# Side-chain changes in a nanobody against the S1 domain of RRP5

Target, an S1 motif domain of the Arabidopsis thaliana rRNA biogenesis protein RRP5: GDMISGRIRRVEPFGLFIDIDQTGMVGLCHISQLSDDRMENVQARYKAGESVRAKILKLDEEKKRISLGMK

Starting nanobody: QVQLVETGGGLVQPGGSLRLSCTASGFTFSDYLMHWVRQAPGKGLEWLSGIVGDEGYPFYADSVKGRFTISRDNAKNTLYLQMNSLQPDDTAVYFCAKEPDDYREEGYGYWGQGTQVTVSS

Modelled complex:
Amino acid sequence: GDMISGRIRRVEPFGLFIDIDQTGMVGLCHISQLSDDRMENVQARYKAGESVRAKILKLDEEKKRISLGMK
Amino acid sequence: QVQLVETGGGLVQPGGSLRLSCTASGFTFSDYLMHWVRQAPGKGLEWLSGIVGDEGYPFYADSVKGRFTISRDNAKNTLYLQMNSLQPDDTAVYFCAKEPDDYREEGYGYWGQGTQVTVSS
Repeated sequence: GDMISGRIRRVEPFGLFIDIDQTGMVGLCHISQLSDDRMENVQARYKAGESVRAKILKLDEEKKRISLGMK
Repeated sequence: QVQLVETGGGLVQPGGSLRLSCTASGFTFSDYLMHWVRQAPGKGLEWLSGIVGDEGYPFYADSVKGRFTISRDNAKNTLYLQMNSLQPDDTAVYFCAKEPDDYREEGYGYWGQGTQVTVSS
């Protein structure tokens, strides 16, 4: 898990899609990886365009899928 | 090549229960977040629940929390939705969805043809 910085591309009830700075890639931070406590309203806590830092949990370069953690 | 087949829908009285199943093929099921979404007549798509692949950690929309339970059996490539305390407002076509491979894509990725759930007296 390397740390990255990025901007929230969009907010969904199940998590955050994050444009990862300087990569052209988008990662997903599932709601389960946003806090140890359950988070009932992700859309109230986060908004598109907000800068965030996250940890890479899993990388699939062939499919360009990146799973992110923000715990 | 991705195939998702929903089953288990039907007609049920208010207060009743149904269990939906979604059989998956064409991808490594345990690697992907899976969702249930629904579309009521004349309405847009409503996300209901999701479950992460390897941990199996579930999430729910407020509208179904406490009534619906998502689960998965990675050995059988099958996703489930147990629906209790069903009400007429739950009438919809229910879809199983696999998250997109490329997160730059918009939407919920791949989904099946759906299964009809009708809650009526």

The site lay across the target's strands and adjoining loops. The nanobody's Tyr103, in CDR3, rested on a largely hydrophobic patch formed by target Phe17, Val26, Gly27, Leu28 and Arg65, and its Glu99 made a salt bridge to that arginine. Binder His35 and Trp47 met target Phe14, while CDR2 covered target His30, Ile31 and Ser32.

All structures and binding effects described here were computed, and none was measured. Numbering runs sequentially along each chain, without an antibody scheme.

## Isoleucine in place of Asp31, methionine in place of Tyr103

This mutant was predicted to weaken binding relative to the starting nanobody. Asp31, in CDR1, had made a backbone hydrogen bond to target Arg65, and Tyr103 had covered the hydrophobic patch. No reliable complex emerged, so the two effects could not be separated.

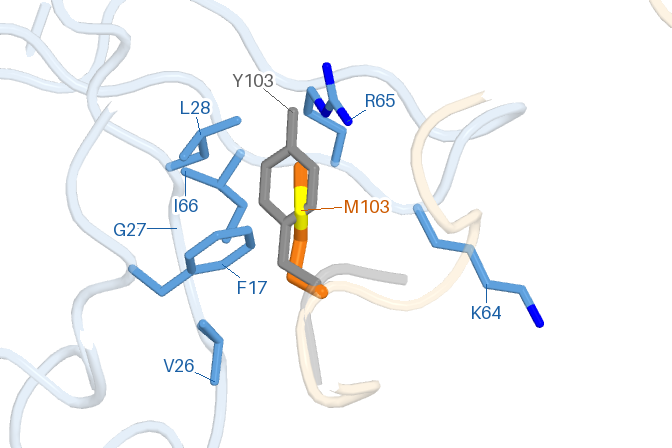
Methionine (new, orange) in place of Tyr103 (old, gray), with target residues including Phe17, Leu28 and Arg65 in blue. In every panel, a dashed line is a polar contact in that particular model; the text goes by what most predictions agree on, which may be fewer bonds.

## Glutamate in place of Asp54, asparagine in place of Phe59

Together, these CDR2 changes were predicted to strengthen binding greatly, and both were carried forward. Neither acid at position 54 held a lasting contact. Phe59 had leaned on target His30 and Ile31, whereas Asn59 lay against Phe14 and Ile31 and hydrogen-bonded to the Pro13 backbone. An amide can satisfy a loop's exposed backbone as a phenyl ring cannot, making Asn59 the likelier contributor, though it was not tested alone.

Elsewhere, binder Leu33 reached target Phe14, and binder Tyr32 and Tyr103 gained hydrogen bonds to target Lys63 and Arg65, respectively. Binder Glu105 lost its backbone bond to target Arg10.

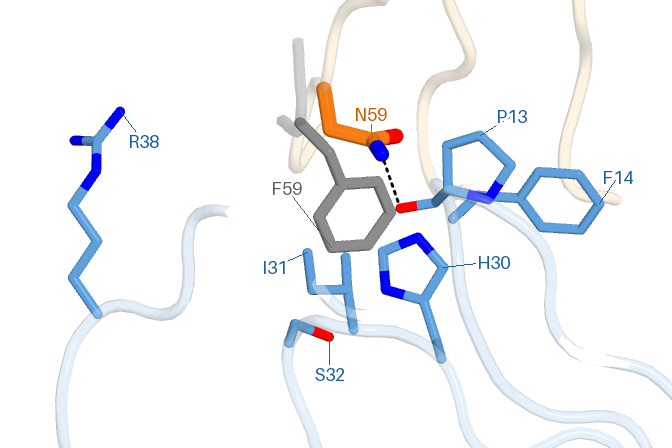
Asparagine in place of Phe59, near target Pro13, Phe14, His30 and Ile31.

## Serine in place of Leu33

Serine here was predicted to weaken binding sharply against the best design so far. The CDR1 leucine had nestled against target Phe14 and His30, and the mutant could not be placed with confidence. Serine was probably too small and polar to cover those rings.

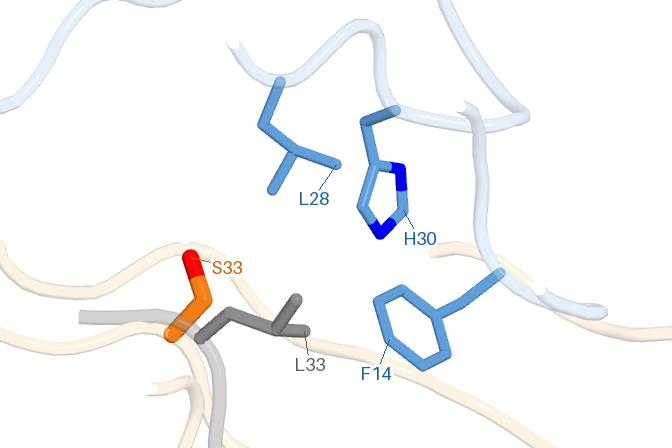
Serine in place of Leu33, beside target Phe14, Leu28 and His30.

## Tryptophan in place of Tyr103

The larger ring was predicted to weaken binding considerably. It kept tyrosine's packing partners and added target Ile66, but lost the hydrogen bond to Arg65, while binder Leu33 left target His30. New polar contacts also formed with target Arg9, Arg10 and Lys63, so the contacts did not readily explain the loss.

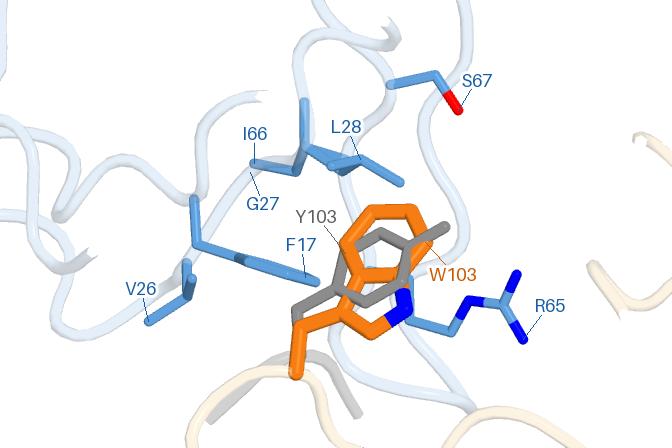
Tryptophan in place of Tyr103, with target Phe17, Leu28, Arg65 and Ile66.

## Isoleucine in place of Leu33, alanine in place of Gly107

Predicted binding weakened greatly with this pair. In CDR3, Gly107 had only brushed target Arg10, and alanine now reached Glu12 and Phe17. Ile33, however, left target Phe14 and merely grazed Leu28 and His30, while binder Asn59 and Tyr103 lost their hydrogen bonds. Either isoleucine's branching or alanine's methyl may have shifted the nanobody.

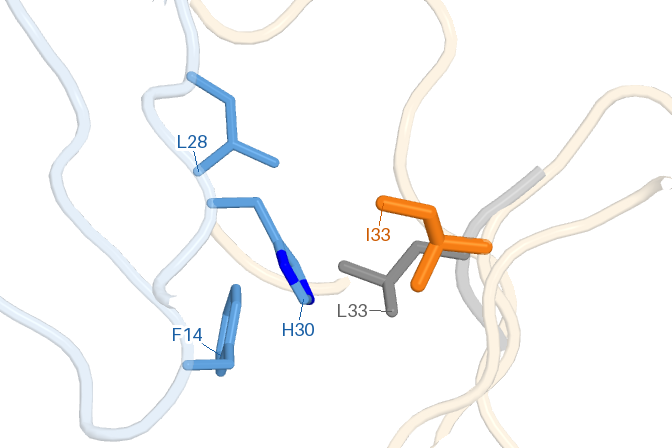
Isoleucine in place of Leu33, near target Phe14, Leu28 and His30.

## Tyrosine in place of Leu33, methionine in place of Asn59

These changes were predicted to weaken binding severely. Both original residues had touched target Phe14, and the mutant gave no trustworthy complex. Tyrosine may have been too bulky, and methionine had no amide to offer the target's Pro13 backbone.

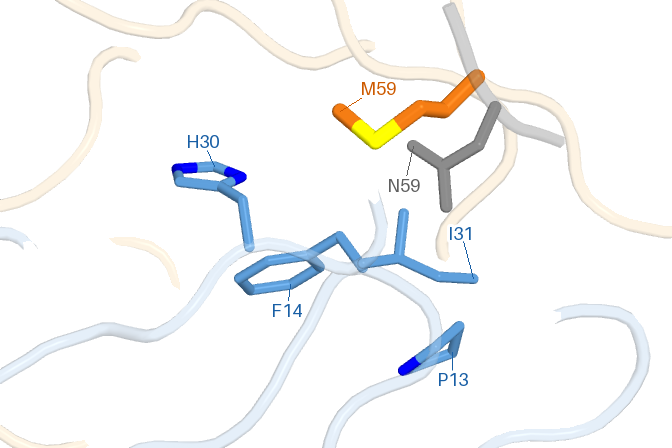
Methionine in place of Asn59, beside target Pro13, Phe14 and Ile31.

## Glutamate in place of Asp102, glutamine in place of Tyr103

Much weaker binding was predicted for this CDR3 mutant. Asp102 had only skimmed target Lys63, Lys64 and Arg65, whereas Tyr103 had spanned the hydrophobic patch, a poor setting for a polar glutamine. With the binding mode uncertain, that explanation remained tentative.

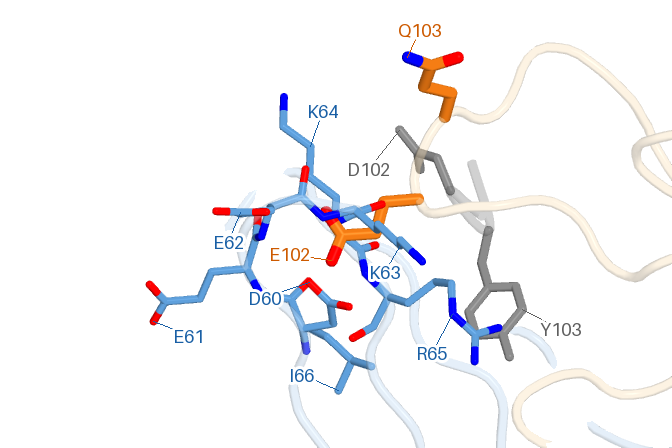
Glutamine in place of Tyr103 and glutamate in place of Asp102, overlaid on the earlier design's pose near target Lys63, Lys64 and Arg65.

## Leucine in place of Tyr103, tryptophan in place of Glu106

This combination was predicted to weaken binding markedly, and no dependable structure resulted. Leucine kept hydrophobic character but lacked the flat ring. Tryptophan removed a CDR3 negative charge from the fringe of target Arg9 and Arg10. Either could have mattered.

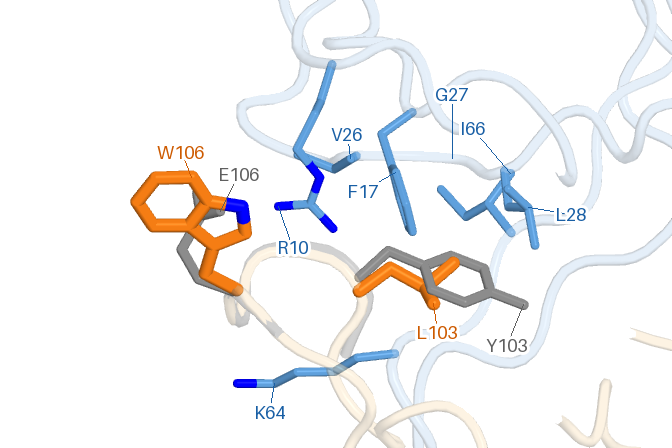
Leucine in place of Tyr103 and tryptophan in place of Glu106, with target Arg10, Phe17 and Leu28.

## Phenylalanine in place of Asn59, histidine in place of Glu99

The pair was predicted to weaken binding greatly. It removed two polar anchors, the amide bonded to target Pro13 and the carboxylate paired with target Arg65. The new side chains could not be located reliably.

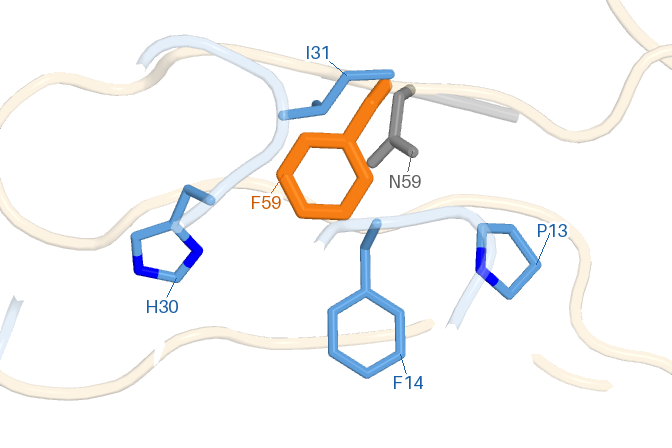
Phenylalanine in place of Asn59, near target Pro13, Phe14 and Ile31.

## Isoleucine in place of Val52, phenylalanine in place of Asn59

Modelled binding weakened steeply with these CDR2 changes. Ile52 touched target His30 as valine had, and Phe59 retained Phe14 and Ile31 but lost the bond to Pro13. Binder Tyr57 also left His30, although binder Pro100 gained a backbone bond to target Arg65. This fitted a role for the asparagine's amide without excluding crowding at position 52.

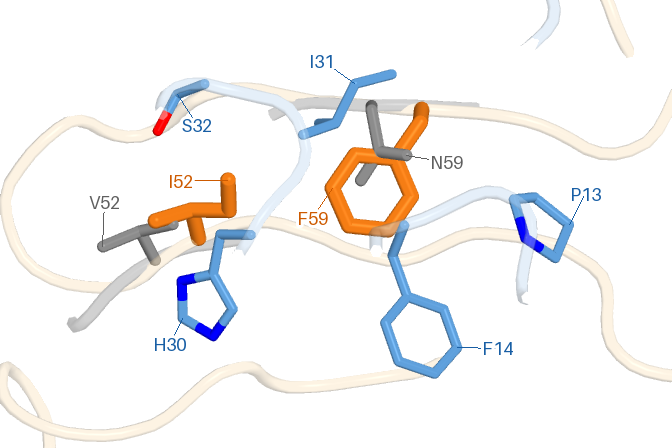
Phenylalanine in place of Asn59 and isoleucine in place of Val52, with target Pro13, Phe14 and His30.

## Tryptophan in place of Tyr103, arginine in place of Glu106

This mutant was predicted to bind far more weakly, and its orientation was unresolved. Tryptophan had already fared badly alone on the hydrophobic patch. Reversing the charge near target Arg9 and Arg10 may have added repulsion.

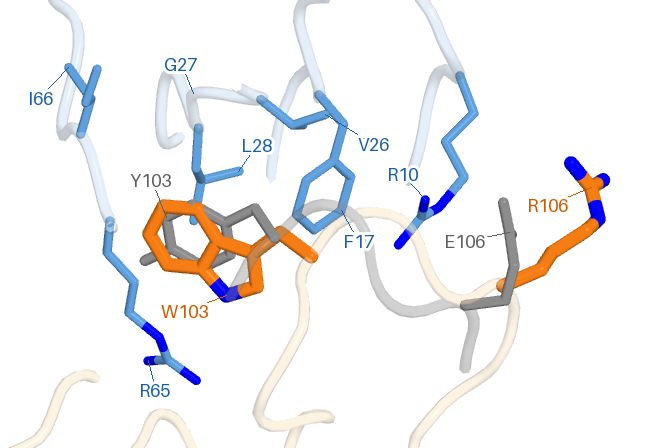
Tryptophan in place of Tyr103 and arginine in place of Glu106, near target Arg10, Phe17 and Arg65.

## Phenylalanine in place of Tyr32, valine in place of Tyr103

Replacing both tyrosines was predicted to weaken binding substantially. The hydroxyls available to target Lys63 and Arg65 were gone, and valine was probably too short to span the patch. No convincing complex was available to check this.

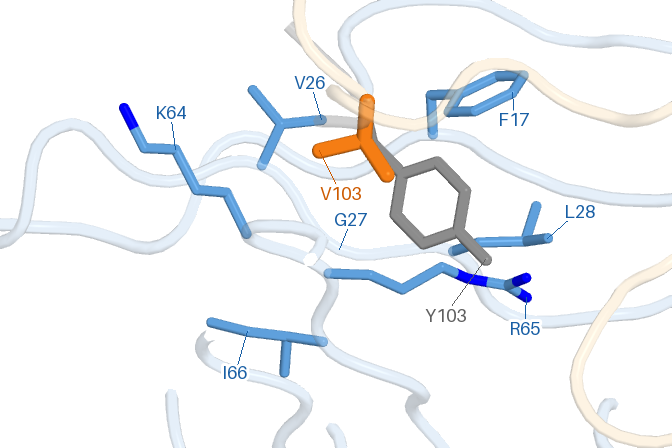
Valine in place of Tyr103, among target Phe17, Val26, Leu28 and Arg65.

## Threonine in place of Val52

This single change was predicted to strengthen binding, and it joined the best design so far. Threonine sat against target His30 just as valine had. A hydroxyl on a similarly shaped side chain may suit the polar imidazole, but no new contact accounted for the gain.

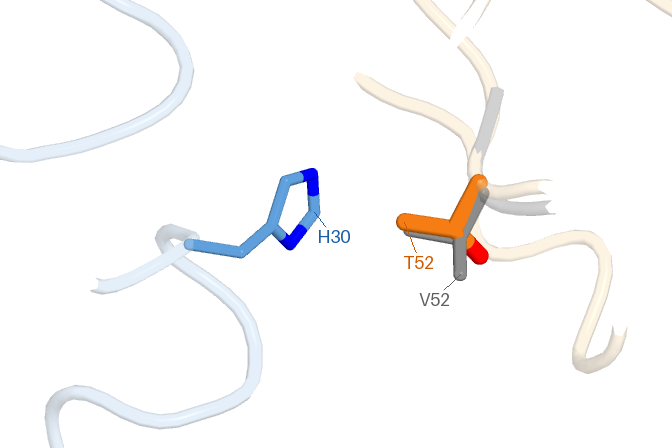
Threonine in place of Val52, beside target His30.

## Histidine in place of Glu55, glutamine in place of Asp102

The two changes were predicted to weaken binding greatly. Position 55, in CDR2, had no consistent partner before or after, and Gln102 still grazed target Lys63 and Lys64, though no longer Arg65. Such small differences explained little, but losing two negative charges against a basic site may have reduced longer-range attraction.

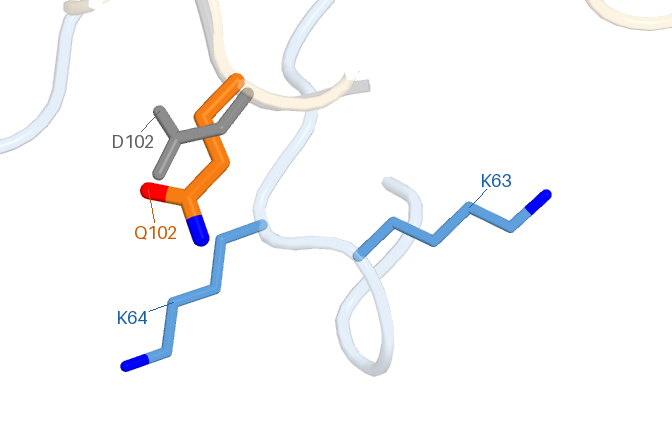
Glutamine in place of Asp102, near target Lys63 and Lys64.

## Aspartate in place of Tyr32, phenylalanine in place of Glu105

This mutant was predicted to strengthen binding, and both changes were kept. Tyr32 had hydrogen-bonded to target Lys63 and rested on Arg65, whereas aspartate formed salt bridges with both. In CDR3, Glu105 had brushed target Arg10, and phenylalanine found no stable partner. Charge pairing was the plausible cause, although neither change was isolated.

Around target Arg65, binder Glu99 added packing and Asp101 a backbone hydrogen bond. Binder Tyr103 lost its bond there, and Lys98 brought a like charge close.

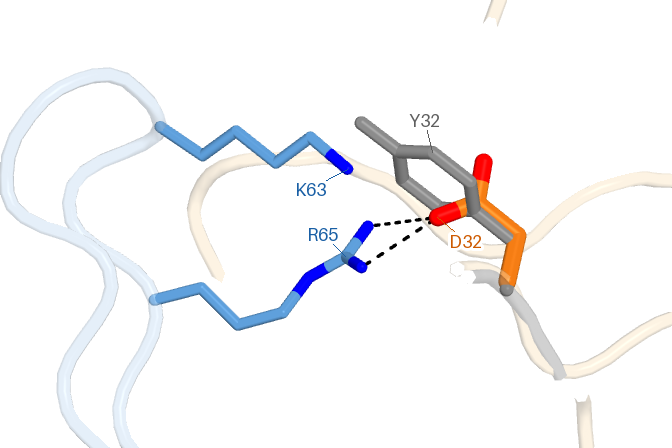
Aspartate in place of Tyr32, with target Lys63 and Arg65.

## Methionine in place of Tyr103

On its own, methionine was predicted to weaken binding severely, leaving no well-defined complex. Tyr103 had covered the patch without a hydrogen bond in the best design so far, which suggested that its value lay mainly in the ring's shape and packing.

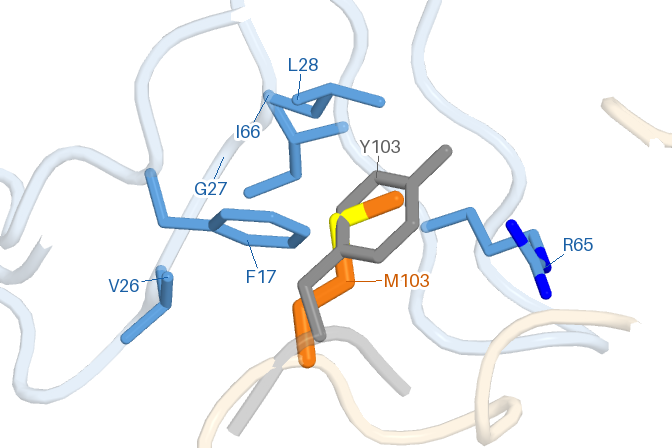
Methionine in place of Tyr103, near target Phe17, Val26, Leu28 and Arg65.

## Glycine in place of Thr52, phenylalanine in place of Asn59

Predicted binding was much weaker with this pair, and the mutant's placement was uncertain. Glycine left no side chain to meet target His30 and may have loosened CDR2, while phenylalanine removed the amide that had bonded to target Pro13.

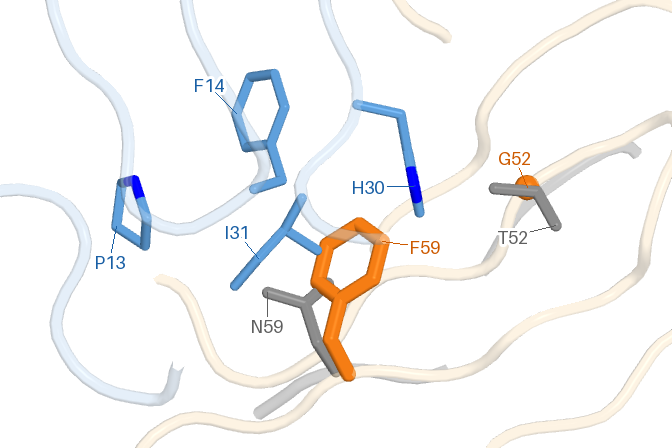
Phenylalanine in place of Asn59 and glycine in place of Thr52, beside target Pro13, Phe14 and His30.

## The best design and what the target favored

The best design overall carried Asp32, Thr52, Glu54, Asn59 and Phe105. Its interface was modelled with confidence, and it was predicted to bind far more strongly than the starting nanobody.

Final nanobody: QVQLVETGGGLVQPGGSLRLSCTASGFTFSDDLMHWVRQAPGKGLEWLSGITGEEGYPNYADSVKGRFTISRDNAKNTLYLQMNSLQPDDTAVYFCAKEPDDYRFEGYGYWGQGTQVTVSS

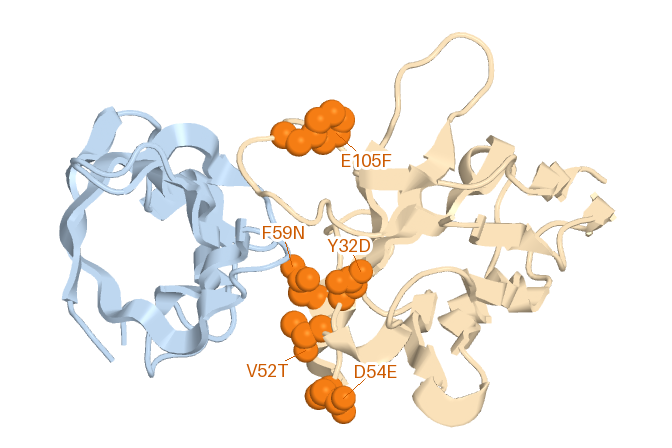
The whole final complex, with the target pale blue, the binder pale orange and side chains that differ from the start as orange spheres.

The predictions favored tyrosine at binder position 103, over target Phe17, Val26, Gly27 and Leu28, and leucine at 33, against target Phe14 and His30. Single changes supported both choices, as well as threonine at 52 beside target His30. Paired changes pointed less directly to a small amide at 59 for the target's Pro13 backbone, and to acidic side chains facing its basic residues. In the final model, binder Asp31, Asp32, Glu99 and Asp101 paired with target Lys63 or Arg65, and binder Glu106 with target Arg9.

The predictions argued against a larger ring or a nonaromatic side chain at 103, a small polar residue at 33, and combinations that made 59 hydrophobic or removed the acid at 99, 102 or 106. Extra contacts alone did not ensure stronger predicted binding.